The target was the sulfur carrier protein ThiS from Actinomycetota: MRLLVNDREVDFPAETPDTATGPTVTALLAGLGYPEQGIAVAVDAAVVPRSQWASAELRPGVRVDVVTAVQGG

The starting antibody Fv, numbered sequentially along each chain, was: VH: QVQLVQSGAEVKKPGASVKVSCKGSGYTFTDYIIHWVRQAPGQRLEWIGEISPKYGIKRYNQKFKGRVTLTVDISASTAYMELSSLRSEDTAVYYCARAEIKTQAMDIWGQGTLVTVSS VL: DVVMTQSPLSLPVTPGEPASISCRSSQSLSGLLAYRLLNWYLQKPGQSPQLLIYGISNRASGVPDRFSGSGSGTDFTLKISRVEAEDVGVYYCMQTLEAPYTFGQGTKVEIK

Structure prediction before any mutation:
């Protein structure tokens, strides 16, 4: 499936080759090499808390924004 | 020893496709991303795309989108790059390289595969 | 796309002398993925590229300490404190902040 991560297209399969789990925020971050700490994640402009990353499944065409927690903006 | 071994040189006509293989050995294949990079004669290195063997996550250079397909066979520790609708401008040496996911440091490169596209 | 510009493109050197290669990016390389940002590679004649420096300033395994990387923002430098005959080849910088990852044009270092 195709989705956007920080405005760049990413092809993320509905089922990962090495696991039976769905396409979660956790899997996306790990597969793209993002740090596990110091970041915030939004999916279609809605913040996804870190406690939900492992269960939050991504849908085709969603926009994922990954930002630092360094500055309040 | 850690190494990536690529398939042999290919000669293709315009409009054809080519599939280059990249077999990893001496390390855990799913711990690293595989990048594909090409170098046309006398030109700079050019990033084609990447694939995560563990997650199947792929990213492509927009320049090649629609013509390039990246796949892996985890059981064979092998990555593949297929480039379709070949043009003479696609004549290049094609490299695979592994990288640590966090740093994207391509620390091990394949020997390269020359793909020549001529009529 | 982030454009990477190297200078000089050709660098003839005398063995034992220092050498310096500049790499500039069209956008600031900073922020979220600070541990990747910019790498340096050497392609010796007839060989595949090899990693020299990752994350701006970290030497890869087996790379002599005469090689050092520095810089921030849009300006980056690779220095060779004392060039040896084995250092000839083409040096590339590469940004790894955002896809598509992009290389500089290369700097050909050769013994004069």
């Amino acid at each position: 499936m195709r989705l956007l991560v920080n405005d760049r297209e990413v092809d993320f399969p509905a089922e990962t080759p090495d696991t039976a789990t769905g396409p979660t925020v956790t899997a996306l971050l790990a597969g793209l090499g993002y740090p596990e700490q110091g970041i915030a994640v939004a999916v279609d402009a809605a913040v996804v808390p870190r406690s939900q990353w492992a269960s939050a499944e991504l849908r085709p065409g969603v926009r994922v924004d990954v930002v630092t927690a360094v500055q309040g903006g | 020893q850690v190494q990536l071994v690529q398939s042999g040189a290919e000669v293709k006509k315009p409009g054809a496709s080519v599939k280059v293989s990249c077999k990893g050995s001496g390390y855990t294949f799913t711990d690293y991303i595989i990048h594909w990079v090409r170098q046309a004669p006398g030109q700079r290195l050019e990033w084609i795309g990447e694939i995560s063997p563990k997650y199947g996550i792929k990213r492509y250079n927009q320049k090649f989108k629609g013509r390039v397909t990246l796949t892996v066979d985890i059981s064979a520790s092998t990555a593949y790059m297929e480039l379709s609708s070949l043009r003479s401008e696609d004549t290049a040496v094609y490299y695979c390289a592994r990288a640590e996911i966090k740093t994207q440091a391509m620390d091990i490169w394949g020997q390269g595969t020359l793909v020549t596209v001529s009529s | 796309d982030v454009v990477m510009t190297q200078s000089p493109l050709s660098l003839p050197v005398t063995p034992g002398e220092p050498a310096s290669i500049s790499c500039r990016s069209s956008q600031s390389l900073s922020g979220l993925l600070a541990y990747r940002l910019l790498n340096w590679y050497l392609q010796k004649p007839g060989q595949s590229p090899q990693l020299l420096i990752y994350g701006i300033s970290n030497r890869a395994s087996g790379v002599p300490d005469r090689f050092s990387g520095s810089g921030s923002g849009t300006d980056f430098t690779l220095k060779i404190s004392r060039v040896e005959a084995e250092d000839v080849g083409v040096y590339y910088c590469m940004q790894t902040l955002e896809a598509p990852y992009t290389f500089g044009q290369g700097t050909k270092v050769e013994i004069k």

All structures and binding changes here were computed predictions, not laboratory measurements.

We began with VL p.Ala99Thr, where alanine's backbone hydrogen-bonded to target Arg8. Under this mutation, predicted affinity went up, and the variant became the parent sequence. Threonine kept the same bond, so the contacts did not explain the gain.

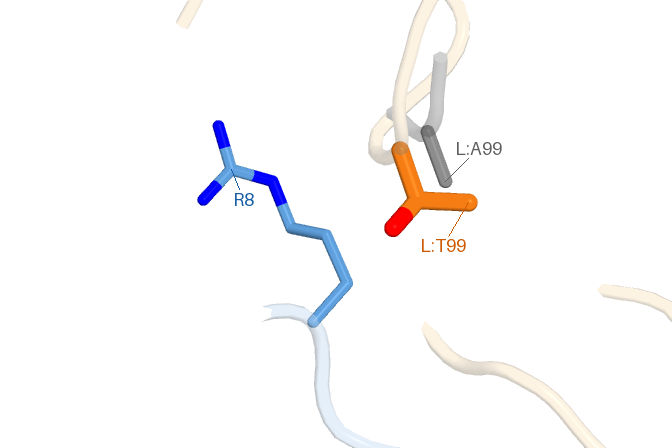
VL p.Ala99Thr beside target Arg8, with the old side chain gray, the new one orange and the target blue. Dashes in these pictures mark polar contacts in a single prediction; the text counts only contacts that most of the models share.

Next came VH p.Ser52Asn and p.Ile101Pro. The serine had only grazed target Gly31, and the isoleucine Ala30 through Gly33. This variant was predicted to bind more strongly, and both mutations were carried forward. VH Asn52 hydrogen-bonded to Gly31's backbone, the proline stayed peripheral, and VH Lys58 gained a salt bridge with target Asp11. Asparagine's longer reach plausibly helped, although neither mutation was tested alone.

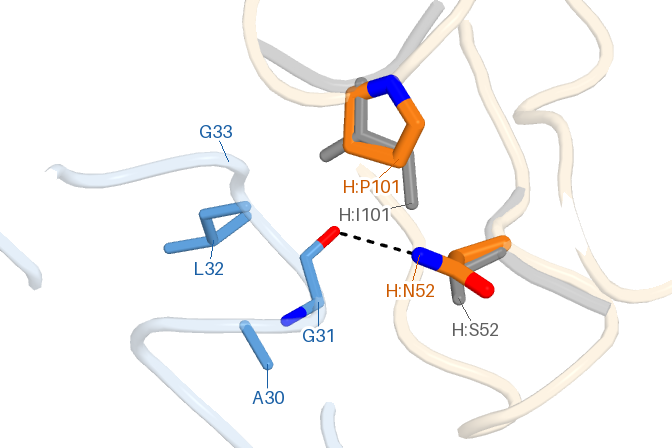
VH p.Ser52Asn and p.Ile101Pro near target Ala30 through Gly33.

The reversions VH p.Asn52Ser and p.Pro101Ile then joined VL p.Tyr35Asp, whose tyrosine had bonded to target Gly33's backbone and rested against Pro35. Once these were made, the modelled interaction was undermined. The aspartate held no steady contact, and both the Gly31 bond and the Asp11 salt bridge disappeared. Giving up these polar links together was the likely cost.

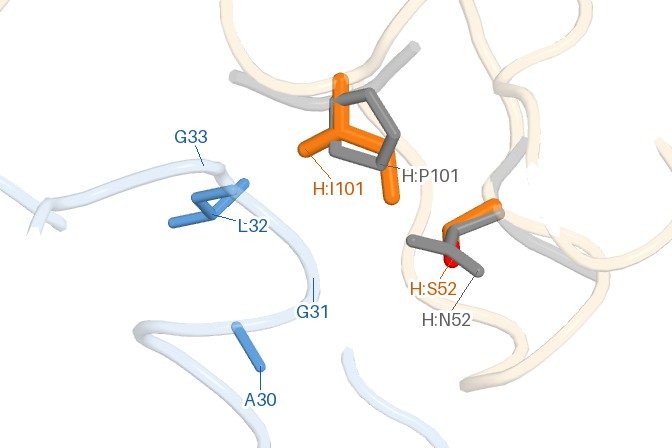
VH p.Asn52Ser and p.Pro101Ile near target Ala30 through Gly33.

Back on the parent sequence, VH p.Arg59Gly accompanied VL p.Leu32Phe. The arginine had lain against target Val10 and Leu32, and the VL leucine against target Tyr34, Ile39, Val66 and Val67. After these mutations, predicted affinity was lower. Phenylalanine kept that hydrophobic patch and added Pro35, but glycine merely brushed target Glu9, and the Asp11 bridge broke. Losing arginine's long aliphatic stem may have left nonpolar surface uncovered.

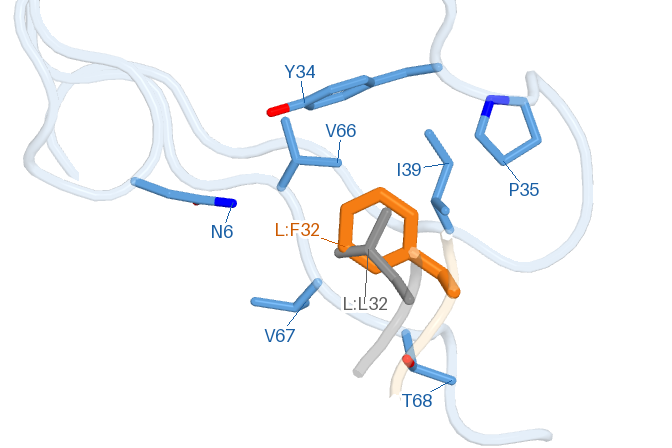
VL p.Leu32Phe among target Tyr34, Pro35, Ile39, Val66 and Val67.

VH p.Pro53Asn and p.Lys102Ser replaced a proline skimming target Pro17 and Asp18 and a lysine resting on target Gly33. For the binder carrying both, computed association was disfavored. Asparagine made no lasting contact, and serine hardly reached Gly33. Lost packing, or a looser loop without proline, could have been responsible.

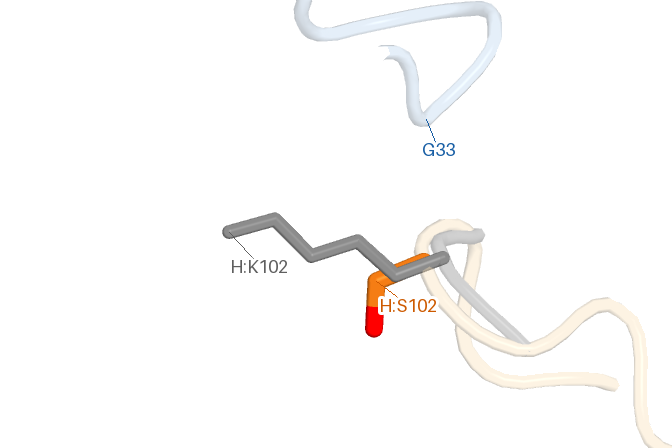
VH p.Lys102Ser beside target Gly33.

The following variant combined VH p.Pro53Arg, at that same proline, with VH p.Ile57Val and, on the hydrophobic patch, VL p.Leu32Ile. VH Ile57 had nestled against target Phe12, Leu28, Gly31 and Leu32. Under these mutations, predicted affinity fell sharply. Arginine reached target Pro17 and the VL isoleucine added Thr68, but valine lost Leu28 and the Asp11 bridge went. Valine, one carbon smaller, perhaps underfilled its site, though its share was not isolated.

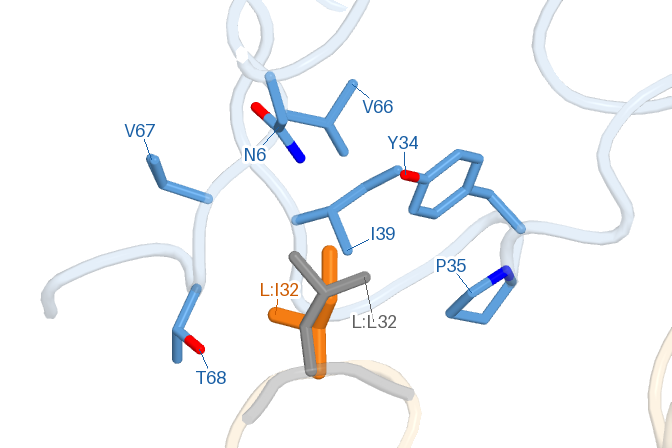
VL p.Leu32Ile among target Tyr34, Ile39 and Val66 through Thr68.

Then VL p.Tyr35Asp returned, with VL p.Leu37Ser and VH p.Ala99Ser. Of the old residues, only tyrosine had steadily touched the target, at Gly33 and Pro35. This variant was predicted to bind more strongly, and it became the parent sequence. None of the new residues held a contact, and VL Arg36 lost its bond to target Leu32's backbone, yet VH Lys102 gained a salt bridge with target Glu36. The benefit seemed indirect, perhaps through loop rearrangement.

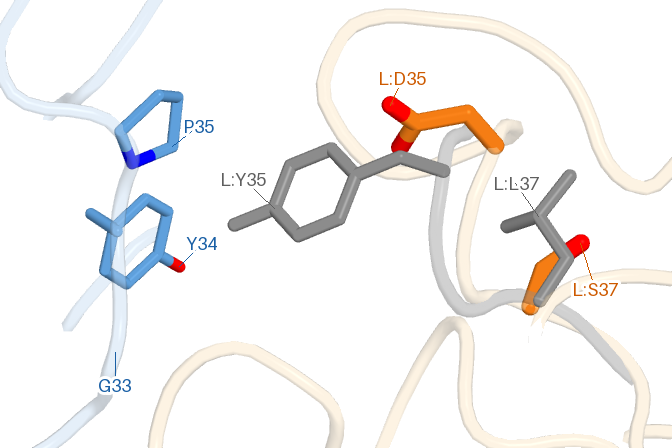
VL p.Tyr35Asp and p.Leu37Ser near target Gly33, Tyr34 and Pro35.

VH p.Asn52Ser, at the residue bonded to target Gly31, was now paired with VH p.Gln104Arg, whose glutamine had grazed target Leu32. Once both were made, the modelled interaction was roughly preserved, and the parent sequence stayed. Serine lost contact, while arginine leaned on Leu32 and bonded to the backbones of Gly31 and Leu32. One hydrogen-bond donor may have compensated for another.

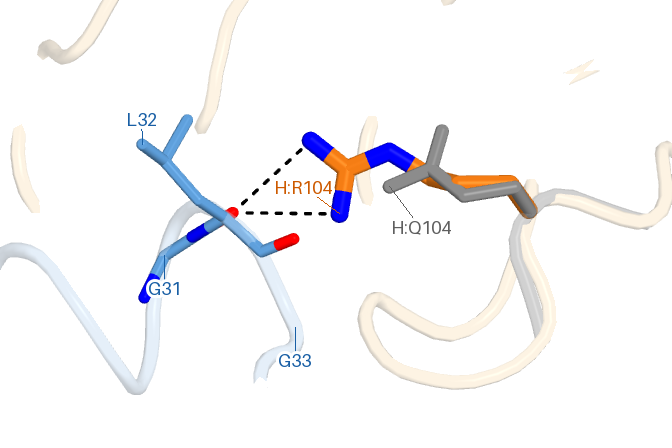
VH p.Gln104Arg near target Gly31, Leu32 and Gly33.

We turned to VH p.Tyr55Asp with VL p.Glu98Ile. Tyrosine had covered target Thr16 and the helical Ala27, Ala30 and Gly31, while glutamate had formed a salt bridge with target Arg8. After these mutations, predicted affinity was far lower. The binder could not be placed reliably, so its contacts were unknown. Putting a charge against a nonpolar helix face while removing an ion pair was a plausible cause.

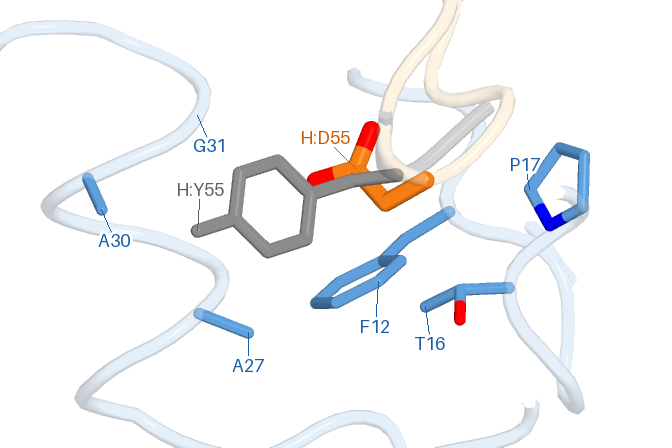
VH p.Tyr55Asp laid onto the parent sequence's pose, near target Thr16, Ala27, Ala30 and Gly31.

VH p.Tyr55Phe alone removed just the hydroxyl from that helix-covering ring. For this binder, computed association was about on par with the parent sequence, which was retained. Phenylalanine lost target Thr16 but kept Ala27, Ala30 and Gly31, suggesting that the ring, lying over these small residues, did most of the work.

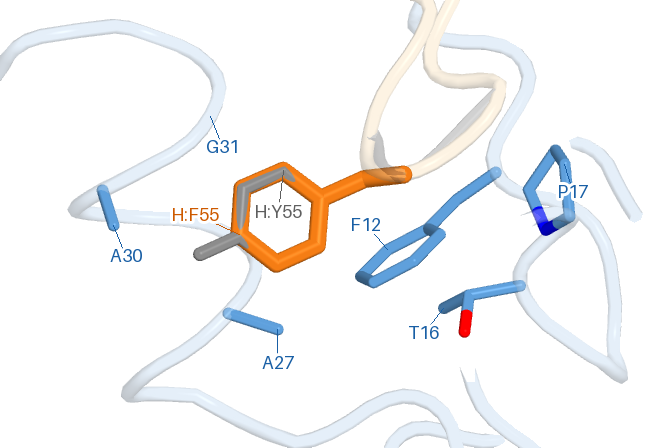
VH p.Tyr55Phe near target Thr16, Ala27, Ala30 and Gly31.

In VL, p.Leu32Tyr, p.Leu33His and p.Thr99Asp came together. The first leucine had occupied the hydrophobic patch, the second had touched target Tyr34, and threonine's backbone had bonded to target Arg8. Under these mutations, predicted affinity went down. Tyrosine traded Val66 for Thr68, histidine added Pro35, and aspartate kept the bond while pressing against Arg8. However, the salt bridges to Arg8 and Asp11 both vanished, which may have outweighed the added packing.

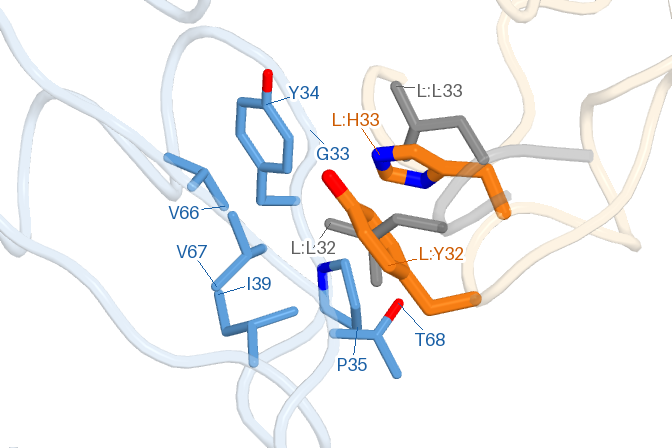
VL p.Leu32Tyr and p.Leu33His near target Tyr34, Pro35, Ile39 and Val66 through Thr68.

VH p.Tyr55Val revisited the helix contact, alongside VL p.Arg36Tyr, whose arginine now only skimmed target Leu32 and Gly33. This variant was expected to bind less strongly than the parent sequence. Valine made only glancing contacts, the new tyrosine made no steady ones, and the Asp11 bridge was lost. Valine was probably too short to stand in for a ring.

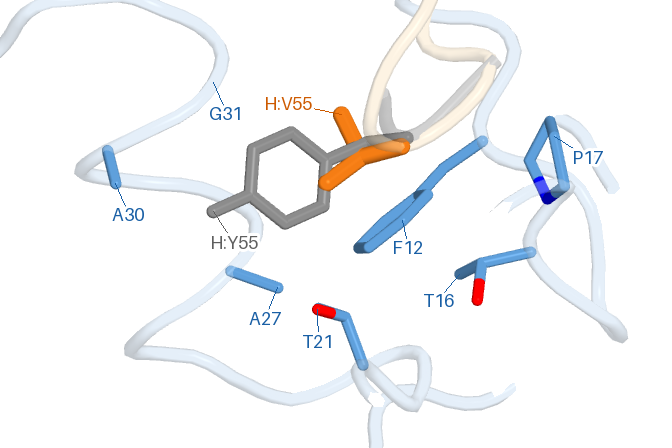
VH p.Tyr55Val near target Phe12, Thr16, Pro17, Ala27 and Gly31.

VL p.Arg36Thr changed that same peripheral arginine, together with VH p.Lys58Tyr. The lysine had held target Asp11 by both a backbone hydrogen bond and the salt bridge. Once these were made, the modelled interaction was severely undermined. Tyrosine kept the backbone bond and lay against Asp11, while threonine found no steady partner. The missing positive charge opposite Asp11 was a likely contributor.

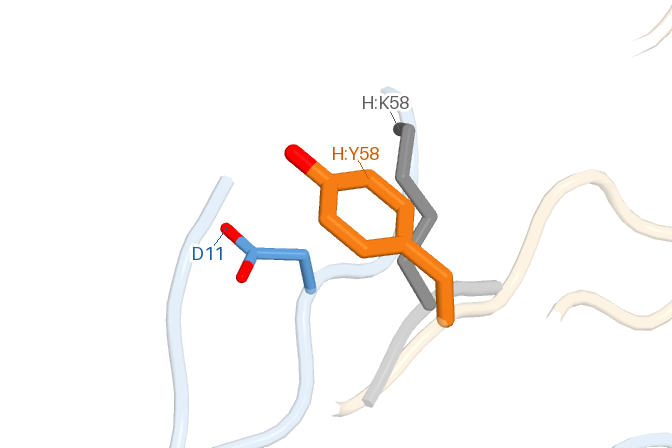
VH p.Lys58Tyr beside target Asp11.

Another variant carried VH p.Tyr55Trp, p.Arg59Trp and p.Pro101Val. The old residues had, respectively, covered the target's helix, lain on Val10 and Leu32, and brushed Ala30 through Gly33. For this binder, predicted association was strongly disfavored. VH Trp59 kept arginine's partners and valine settled onto target Leu32 and Gly33, but VH Trp55 lost Thr16 and Ala30, and VH Lys102 stopped packing against Gly33. The added bulk may have fitted poorly.

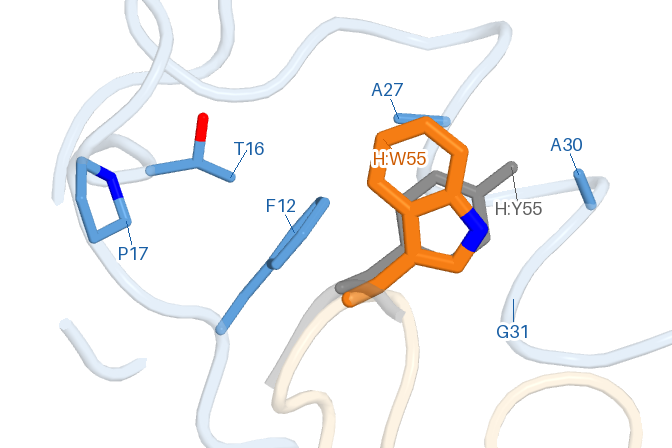
VH p.Tyr55Trp near target Thr16, Ala27, Ala30 and Gly31.

VH p.Tyr55Trp also appeared with VH p.Lys58Ala and VL p.Leu33Lys, at residues that had touched the target's helix, Asp11 and Tyr34. Under these mutations, predicted affinity dropped steeply. The new lysine kept Tyr34 and bonded to target Leu32's backbone, but tryptophan retained only Ala27, and alanine only the backbone bond to Asp11. Weakening two anchors at once probably outweighed the new bond.

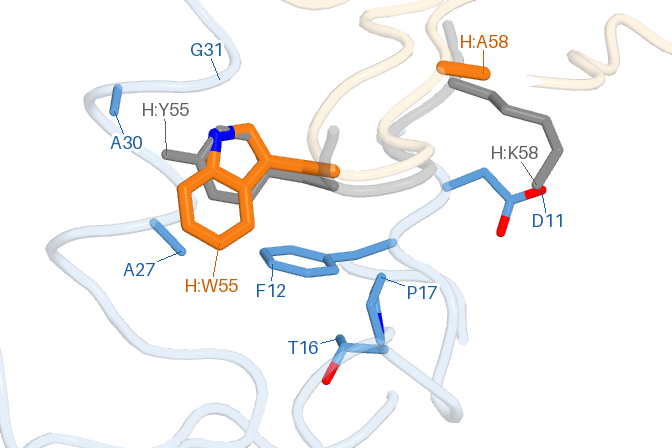
VH p.Tyr55Trp and p.Lys58Ala near target Asp11, Ala27, Ala30 and Gly31.

The best design was therefore the seventh variant, predicted to bind far better than the start. It carried VH p.Ser52Asn, p.Ala99Ser and p.Ile101Pro, with VL p.Tyr35Asp, p.Leu37Ser and p.Ala99Thr.

Its sequence was: VH: QVQLVQSGAEVKKPGASVKVSCKGSGYTFTDYIIHWVRQAPGQRLEWIGEINPKYGIKRYNQKFKGRVTLTVDISASTAYMELSSLRSEDTAVYYCARSEPKTQAMDIWGQGTLVTVSS VL: DVVMTQSPLSLPVTPGEPASISCRSSQSLSGLLADRSLNWYLQKPGQSPQLLIYGISNRASGVPDRFSGSGSGTDFTLKISRVEAEDVGVYYCMQTLETPYTFGQGTKVEIK

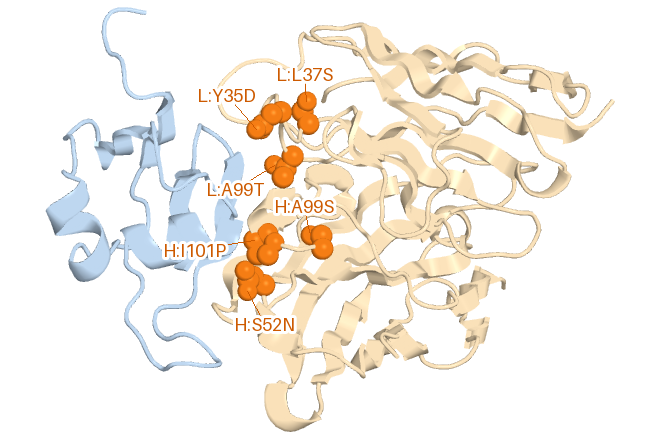
The final complex, with the target pale blue, the binder pale orange and the mutated side chains as orange spheres.

So what did this target want? The predictions favored well-fitted nonpolar contacts: tyrosine or phenylalanine at VH 55 over the helix, VH Ile57 reaching target Leu28, the long stem of VH Arg59 across target Val10 and Leu32, and leucines at VL 32 and 33 around target Tyr34. They also favored a donor to target Gly31's backbone, such as VH Asn52, and complementary charges: VH Lys58, Lys65 and Lys102 opposite target Asp11, Glu9 and Glu36, and VL Glu98 opposite target Arg8.

They disfavored variants with small, charged or oversized residues at VH 55, shortened side chains at VH 57 or 59, or a broken Asp11 salt bridge. Because most mutations came in groups, these preferences remained inferences.